Designing a minibinder against a VOC domain-containing protein

The site on this VOC domain-containing protein from Sordariomycetes posed a mixed chemical problem. A binder had to cover a partly nonpolar helix, satisfy exposed backbone groups that would otherwise bond to water, and accommodate charges of both signs.

Target sequence: MSSFAIVKDIDHLVLTCHDVQATIAWYTKYLGMKHEPFGPESSPRHALKFGTHKINLHQRGNEFEPKARTALPGTTDLCFILEEGTDLQELITEFEKEGIKVLEGGGVVARTGAMGGIKSIYVRDPDGNLIELSYYTS

Starting binder, 92 residues: ELKKLKGKKIEIKPSPEYPDALLVKIGGKEFLAFLEEDKEGEKYYYLNGFIEIDGELKPISATILASPLDKIKVKSSDFPKDAEIVIYKLIV

In silico complex, binder last:
Amino acid sequence: MSSFAIVKDIDHLVLTCHDVQATIAWYTKYLGMKHEPFGPESSPRHALKFGTHKINLHQRGNEFEPKARTALPGTTDLCFILEEGTDLQELITEFEKEGIKVLEGGGVVARTGAMGGIKSIYVRDPDGNLIELSYYTS
Amino acid sequence: ELKKLKGKKIEIKPSPEYPDALLVKIGGKEFLAFLEEDKEGEKYYYLNGFIEIDGELKPISATILASPLDKIKVKSSDFPKDAEIVIYKLIV
Repeated sequence: MSSFAIVKDIDHLVLTCHDVQATIAWYTKYLGMKHEPFGPESSPRHALKFGTHKINLHQRGNEFEPKARTALPGTTDLCFILEEGTDLQELITEFEKEGIKVLEGGGVVARTGAMGGIKSIYVRDPDGNLIELSYYTS
Repeated sequence: ELKKLKGKKIEIKPSPEYPDALLVKIGGKEFLAFLEEDKEGEKYYYLNGFIEIDGELKPISATILASPLDKIKVKSSDFPKDAEIVIYKLIV
């Protein structure tokens, strides 16, 4: 017997933010995501779009309901696959120049992604979420 | 832009929600700074985000050194009038 449902893809994620505007600025500036406001103008909501996905943003203390049971800033660990041709060493240099610390001693590390080996760097976003930026090695 | 941050208050207190975080308020804007440890074992609090200066959103980051002893000390004296010059990229 197969599963009751067959999941095709992830459509979107939610981040709970200490400051939604800081999150918008961070992801648009450093990761090239597009800010998309949505919902009624009296109660605007915010999303960050990239590729075929989006991240919905919740302001801590005024979250859209329903939400995750423990929806707090800094609780998320995400891996993003970078566009082809991205130079990770150049990214490290640019992040450090901006005062964004690159974790794991400021270096590139080897990890395993969903489809095989990846090379990654790690940074923190404004809420302390763990952000892994990667490309596949083969 | 540095002189526009002159006289802004910097307030640092433990986060009520996280035992390993500080709330850092700069000119009324609040940031979360979580405790991190580098490869040499040095502990620090780290924040990055954006702050508005004259209607323009500018990136800001800061590293605040933690005491290695039994209690976490934030060197608020590291933000004297001279330290305001580095507020755009606070590395403390």

All structures and outcomes here were predicted rather than measured, and real binding may differ. Each design was made from the best one so far, the baseline, and compared with it.

Y46D/N48D/K89N was a large predicted regression from the starting baseline. Binder Tyr46 had hydrogen-bonded to the backbone of target Gly99 and Lys101 while lying against Lys101 and Arg124. On the same fourth strand, binder Asn48 had bonded to target Trp26 and the Arg124 backbone, whereas binder Lys89 had no stable contact. The variant could not be placed reliably. Two carboxylates would probably be costly to bury here, though the changes were not separated.

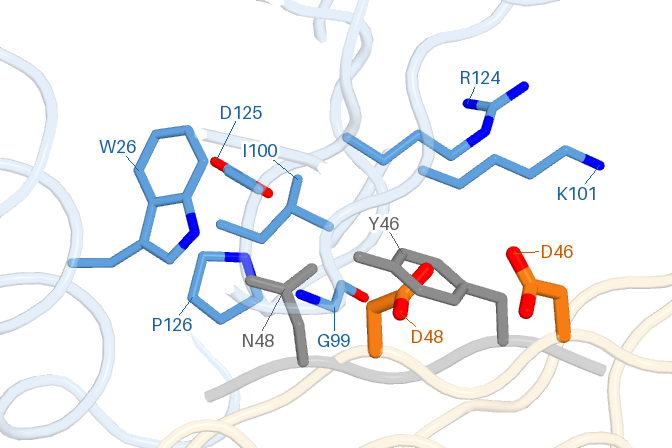
N48D and Y46D near target Trp26, Gly99, Lys101 and Arg124, with old side chains gray, new ones orange and target residues blue. The close-ups each come from a single predicted structure, whose polar contacts are dashed; the text counts only contacts that most of the models share.

Owing to Y46E/N48P/V86Y, the modelled complex weakened greatly and had no dependable arrangement. Binder loop residue Val86 had made no lasting contact. Glutamate removed the ring at position 46, while proline could not reproduce the Asn48 hydrogen bonds and may have distorted the strand.

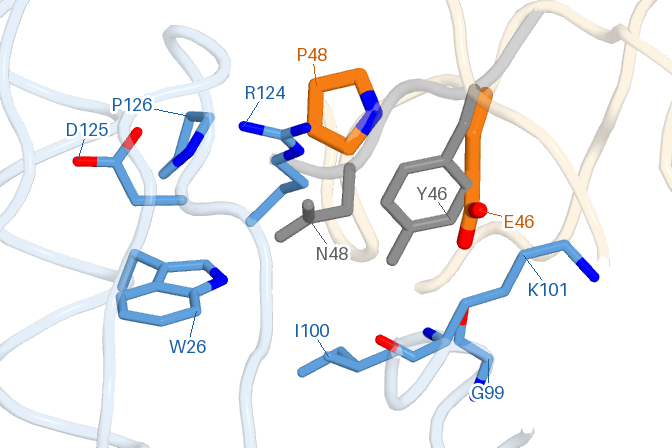
N48P and Y46E, laid onto the earlier design's pose, near target Trp26, Gly99, Lys101 and Arg124.

The predicted effect of N48Q on binding was a large reduction. Glutamine kept both hydrogen bonds and also reached target Asp125 and Pro126, but binder Tyr46 lost its packing against target Arg124, as did binder Thr63 against target Lys101. The extra methylene may have preserved the bonds at the expense of the surrounding fit.

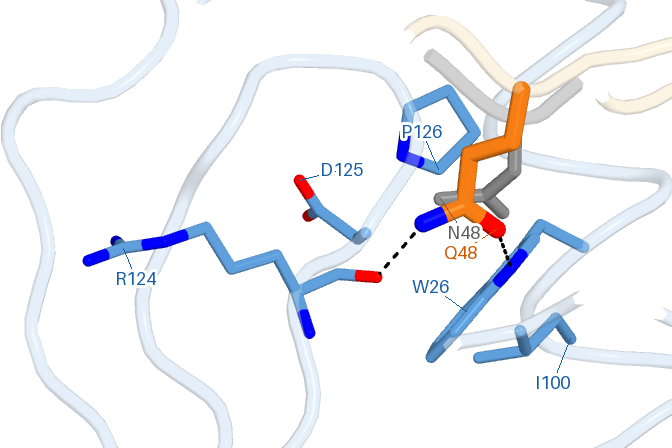
N48Q beside target Trp26, Arg124, Asp125 and Pro126.

Adding F31N/F34N/T63D was expected to make binding weaker. On the binder's third strand, Phe34 had covered target Asp127 and Gly128, which asparagine only grazed, and position 31 remained marginal. Binder Asp63 formed a salt bridge to target Lys101, but binder Asn48 and Tyr18 lost their respective hydrogen bonds to target Trp26 and Pro73. The losses apparently outweighed the new charge pair and some added packing.

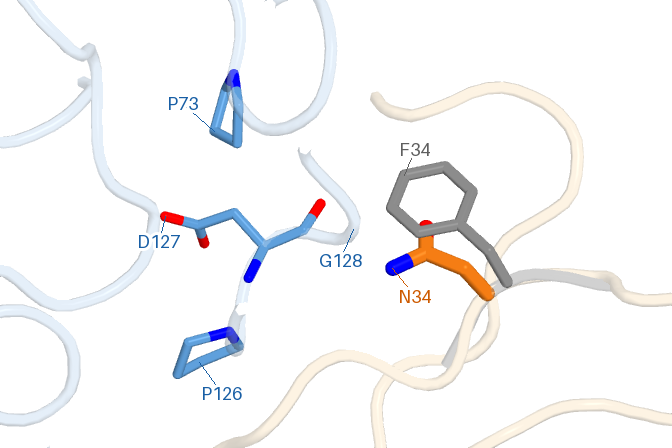
F34N beside target Pro73, Asp127 and Gly128.

Per the model, binding after E17R moved sharply downward. Glu17, in a binder loop, had formed a salt bridge with target Arg60. Arginine put two positive charges close together, most likely turning attraction into repulsion.

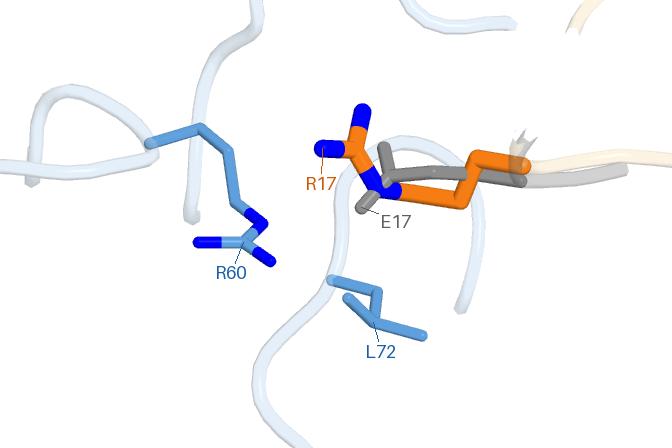
E17R near target Arg60 and Leu72.

In the E36D variant, predicted recognition of the target was poorer than in the baseline. Glu36, on the binder's third strand, had both paired with the charge of target Arg124 and packed against it. Aspartate kept only the salt bridge, suggesting that length mattered as well as charge.

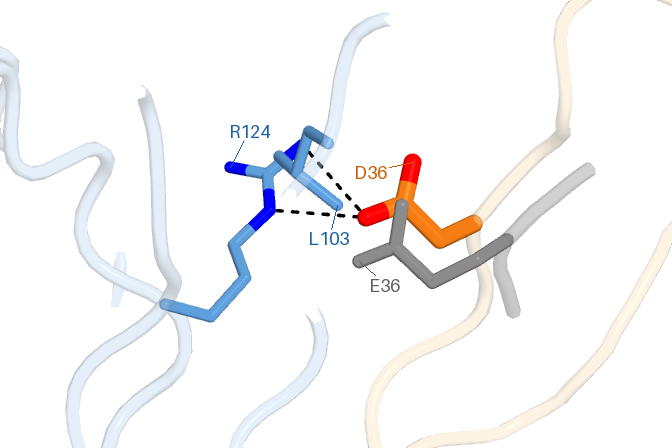
E36D near target Leu103 and Arg124.

K29H/F31S/S61Y gave a large computed regression, with no trustworthy binding orientation. Binder Lys29 had paired with target Asp19, a role that mostly neutral histidine fills poorly, while binder Phe31 had only brushed target His18. Binder Ser61, on the fifth strand, had bonded to the backbone of target Gly99, where tyrosine may have been too bulky. Any of the three could have contributed.

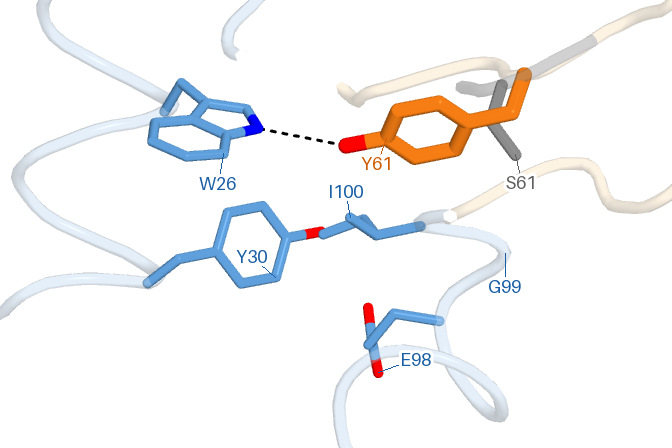
S61Y near target Trp26, Tyr30, Glu98 and Gly99.

Owing to E17D/N48T/T63D, the predicted complex weakened. Binder Asp17 kept the bridge to target Arg60 and touched Leu72, and binder Asp63 paired with target Lys101. Binder Thr48 still bonded to target Trp26 and packed nearby, but missed the Arg124 backbone bond. That loss was a plausible cause, though not an isolated one.

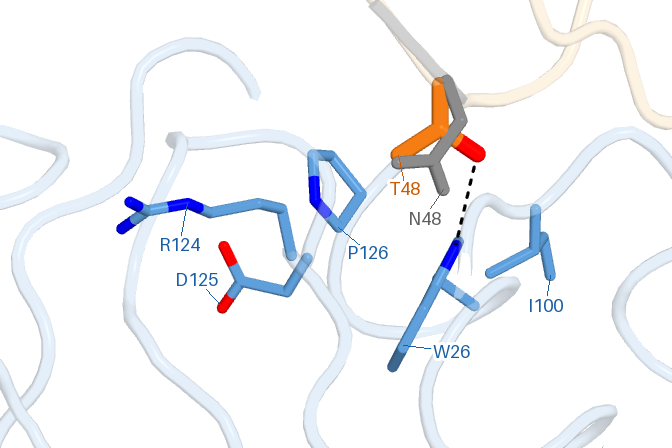
N48T beside target Trp26, Arg124, Asp125 and Pro126.

The effect of E17G/E30R/L32F on modelled binding was a large reduction, leaving the binder's placement uncertain. Glycine removed the partner of target Arg60. Binder Glu30 had hydrogen-bonded to target His18, and binder Leu32 had rested on target His18 and Pro73, so their larger replacements may also have crowded that patch.

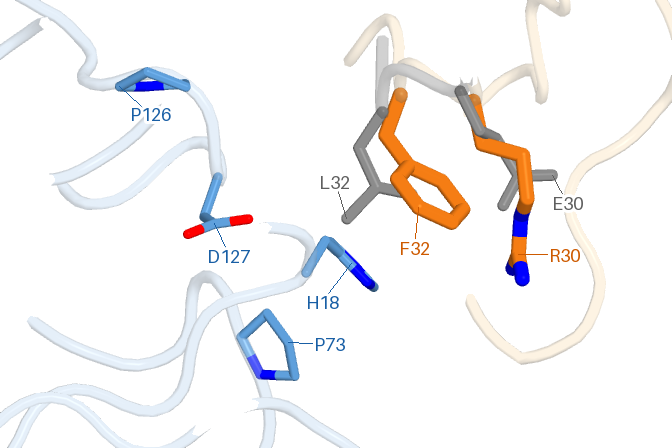
L32F and E30R near target His18, Pro73 and Asp127.

Adding K13S was predicted to make binding weaker. Neither residue at this first-strand position held a contact with the target, yet binder Glu30 lost its hydrogen bond and packing with target His18. The effect was presumably indirect, and the contacts did not reveal how it arose.

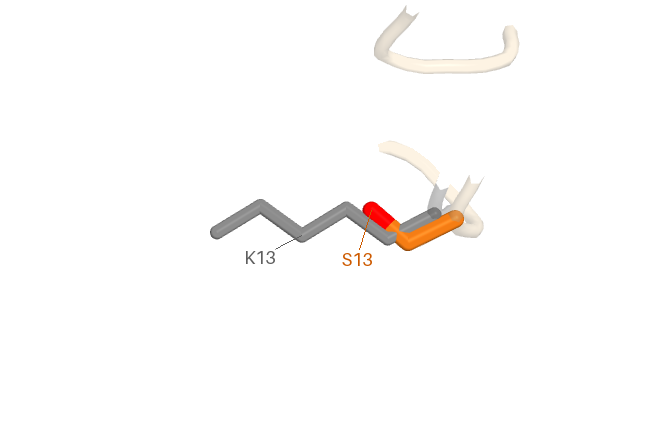
K13S on the binder, with no target residue close enough to be drawn.

Per the model, binding after K29R/Y46W/F50D fell steeply, and no reliable complex emerged. Phe50, on the binder's fourth strand, had lain against Ala25, Trp26, Lys29 and Tyr30 of the target helix, a surface probably ill suited to aspartate. Binder Arg29 kept its positive charge, but Trp46 lacked the tyrosine hydroxyl, so F50D could not take all the blame.

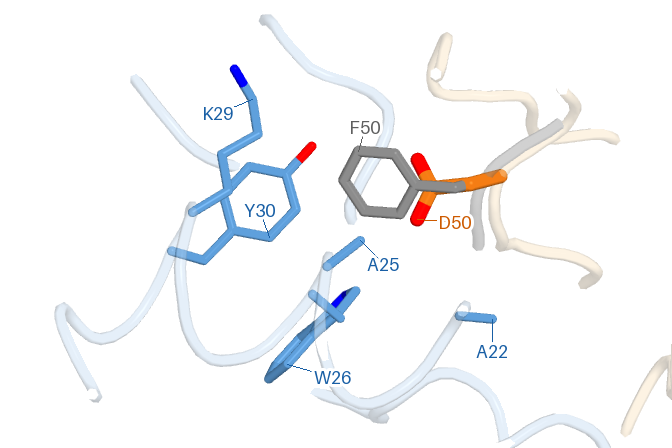
F50D, laid onto the earlier design's pose, near target Ala25, Trp26, Lys29 and Tyr30.

In the L57F variant, predicted recognition improved over the baseline. Leu57, on the binder's fifth strand, had scarcely reached target Ala25, whereas phenylalanine spread across Gln21, Ala22 and Ala25 of that helix. Small alanine side chains probably left room for a flat ring to settle and bury more surface. This design became the baseline.

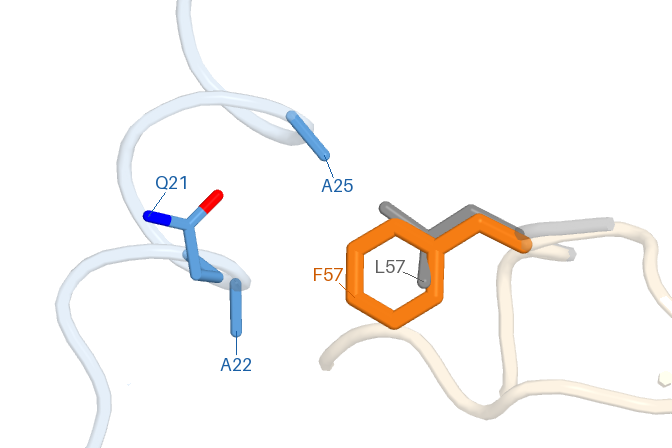
L57F beside target Gln21, Ala22 and Ala25.

F34N, now made alone, was a large predicted regression from the new baseline, and the binder could not be positioned with confidence. Glycine leaves backbone open to an aromatic face, so the ring's cover of target Asp127 and Gly128 was probably more than a small amide could replace.

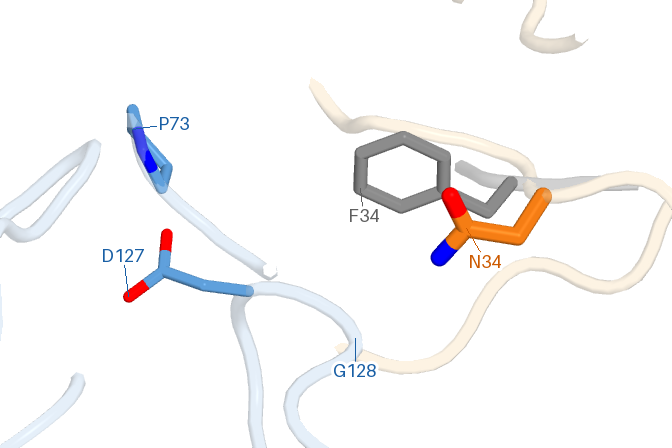
F34N near target Pro73, Asp127 and Gly128.

Owing to N48Q, this time alongside Phe57, the modelled complex weakened greatly. Both hydrogen bonds again survived, but binder Tyr46 came away from target Arg124 and binder Phe50 from target Tyr30. This supported the inference that glutamine was too long here.

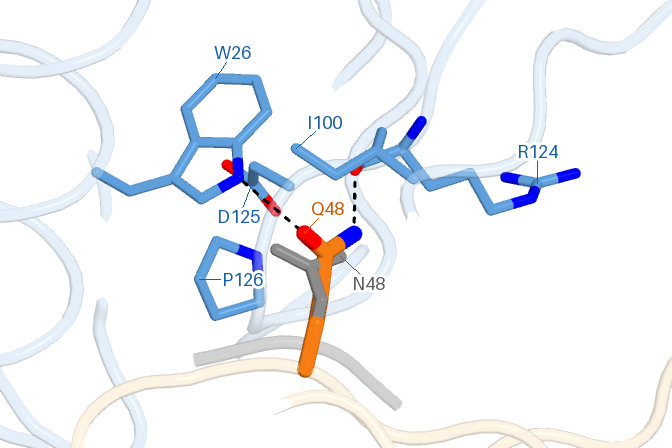
N48Q near target Trp26, Arg124, Asp125 and Pro126.

The predicted effect of S15A/L32H/E37K on binding was an improvement. Binder His32 lay against target His18 as leucine had, and binder positions 15 and 37 made no persistent contact before or after. Target His18 exchanged its hydrogen bond with binder Glu30 for one with binder Tyr18. Binder Glu17 gained packing against target Leu72, while binder Glu30 and Tyr46 lost some packing. The rearrangement may have helped, but no single change could be credited. All three joined L57F in the baseline.

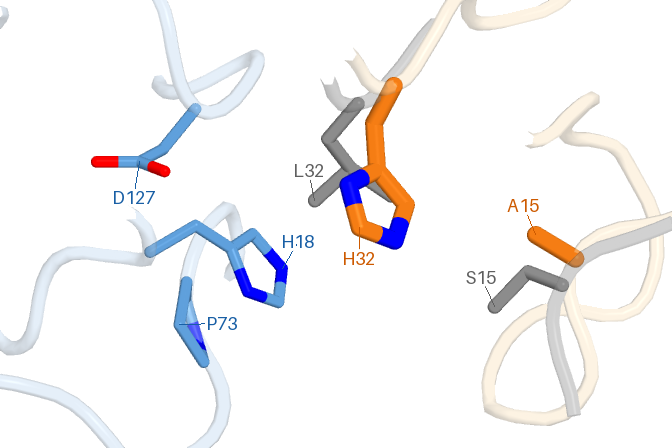
L32H and S15A, shown with target His18, Pro73 and Asp127.

Adding F57E was expected to make binding weaker. Glutamate kept none of the ring's contacts with target Gln21, Ala22 and Ala25, and binder Phe50 lost target Tyr30, although binder Tyr46 regained target Arg124. Together with the leucine result, this suggested that position 57 benefited from a broad nonpolar face.

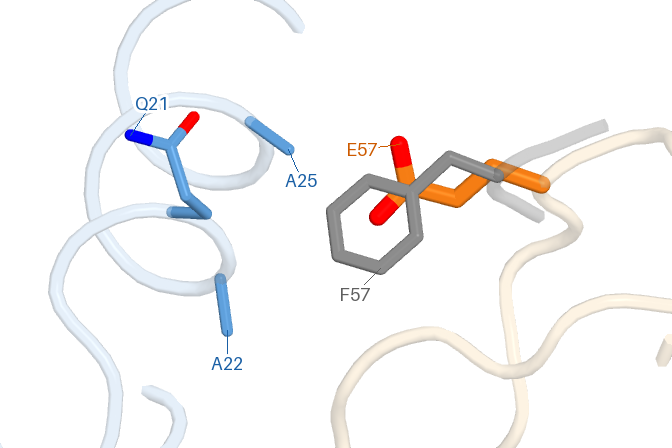
F57E near target Gln21, Ala22 and Ala25.

Per the model, binding after F31Y/N48Q/I91V moved downward. Binder position 31 had no stable contact either way, and Val91 gave up a glancing touch on target Glu98 and Gly99. Binder Gln48 kept both hydrogen bonds, but binder Phe50 again lost target Tyr30. Its earlier results made glutamine the likeliest cause.

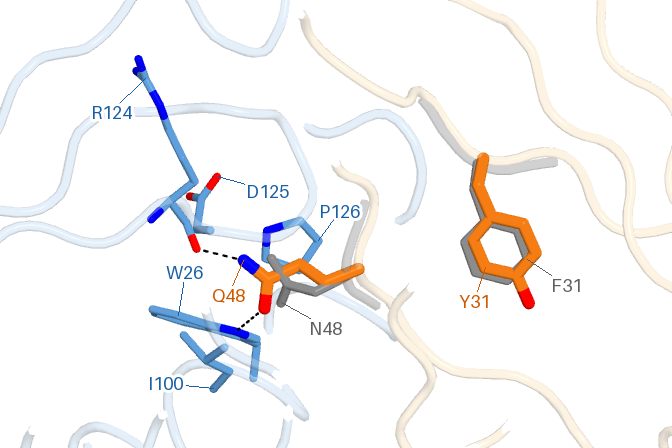
N48Q and F31Y, shown with target Trp26, Arg124 and Asp125.

The best design overall carried S15A/L32H/E37K/L57F. It was predicted to bind far better than the start, with a confidently modelled interface.

Final sequence: ELKKLKGKKIEIKPAPEYPDALLVKIGGKEFHAFLEKDKEGEKYYYLNGFIEIDGEFKPISATILASPLDKIKVKSSDFPKDAEIVIYKLIV

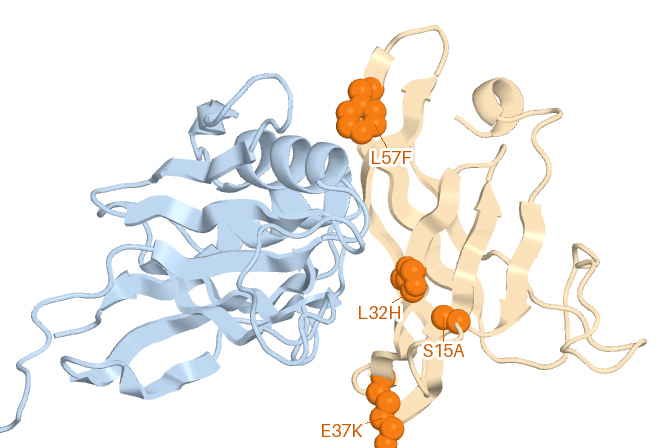
The whole final complex, with the target pale blue, the binder pale orange and side chains that differ from the start as orange spheres.

For this target, the predictions favored a binder sheet presenting aromatic faces: Phe50 and Phe57 on the target helix, Phe34 over target Asp127 and Gly128, and Tyr44 and Tyr46 along target Lys101. Among these they favored closely fitted hydrogen bonds, from binder Asn48 to target Trp26 and the Arg124 backbone, and from binder Tyr46 and Ser61 to the backbone around target Gly99. Binder Tyr18 and His32 met target His18. Binder positions 32, 46, 50 and 61 were changed only in combination, and 18 and 44 never, so their preferences remained less certain.

The predictions also favored complementary charges, with binder Glu17, Lys29 and Glu36 facing target Arg60, Asp19 and Arg124 respectively. They argued against a positive charge at binder position 17, a shorter acid at 36, small polar or acidic replacements for the interface rings, and a longer amide at 48, even when its hydrogen bonds survived.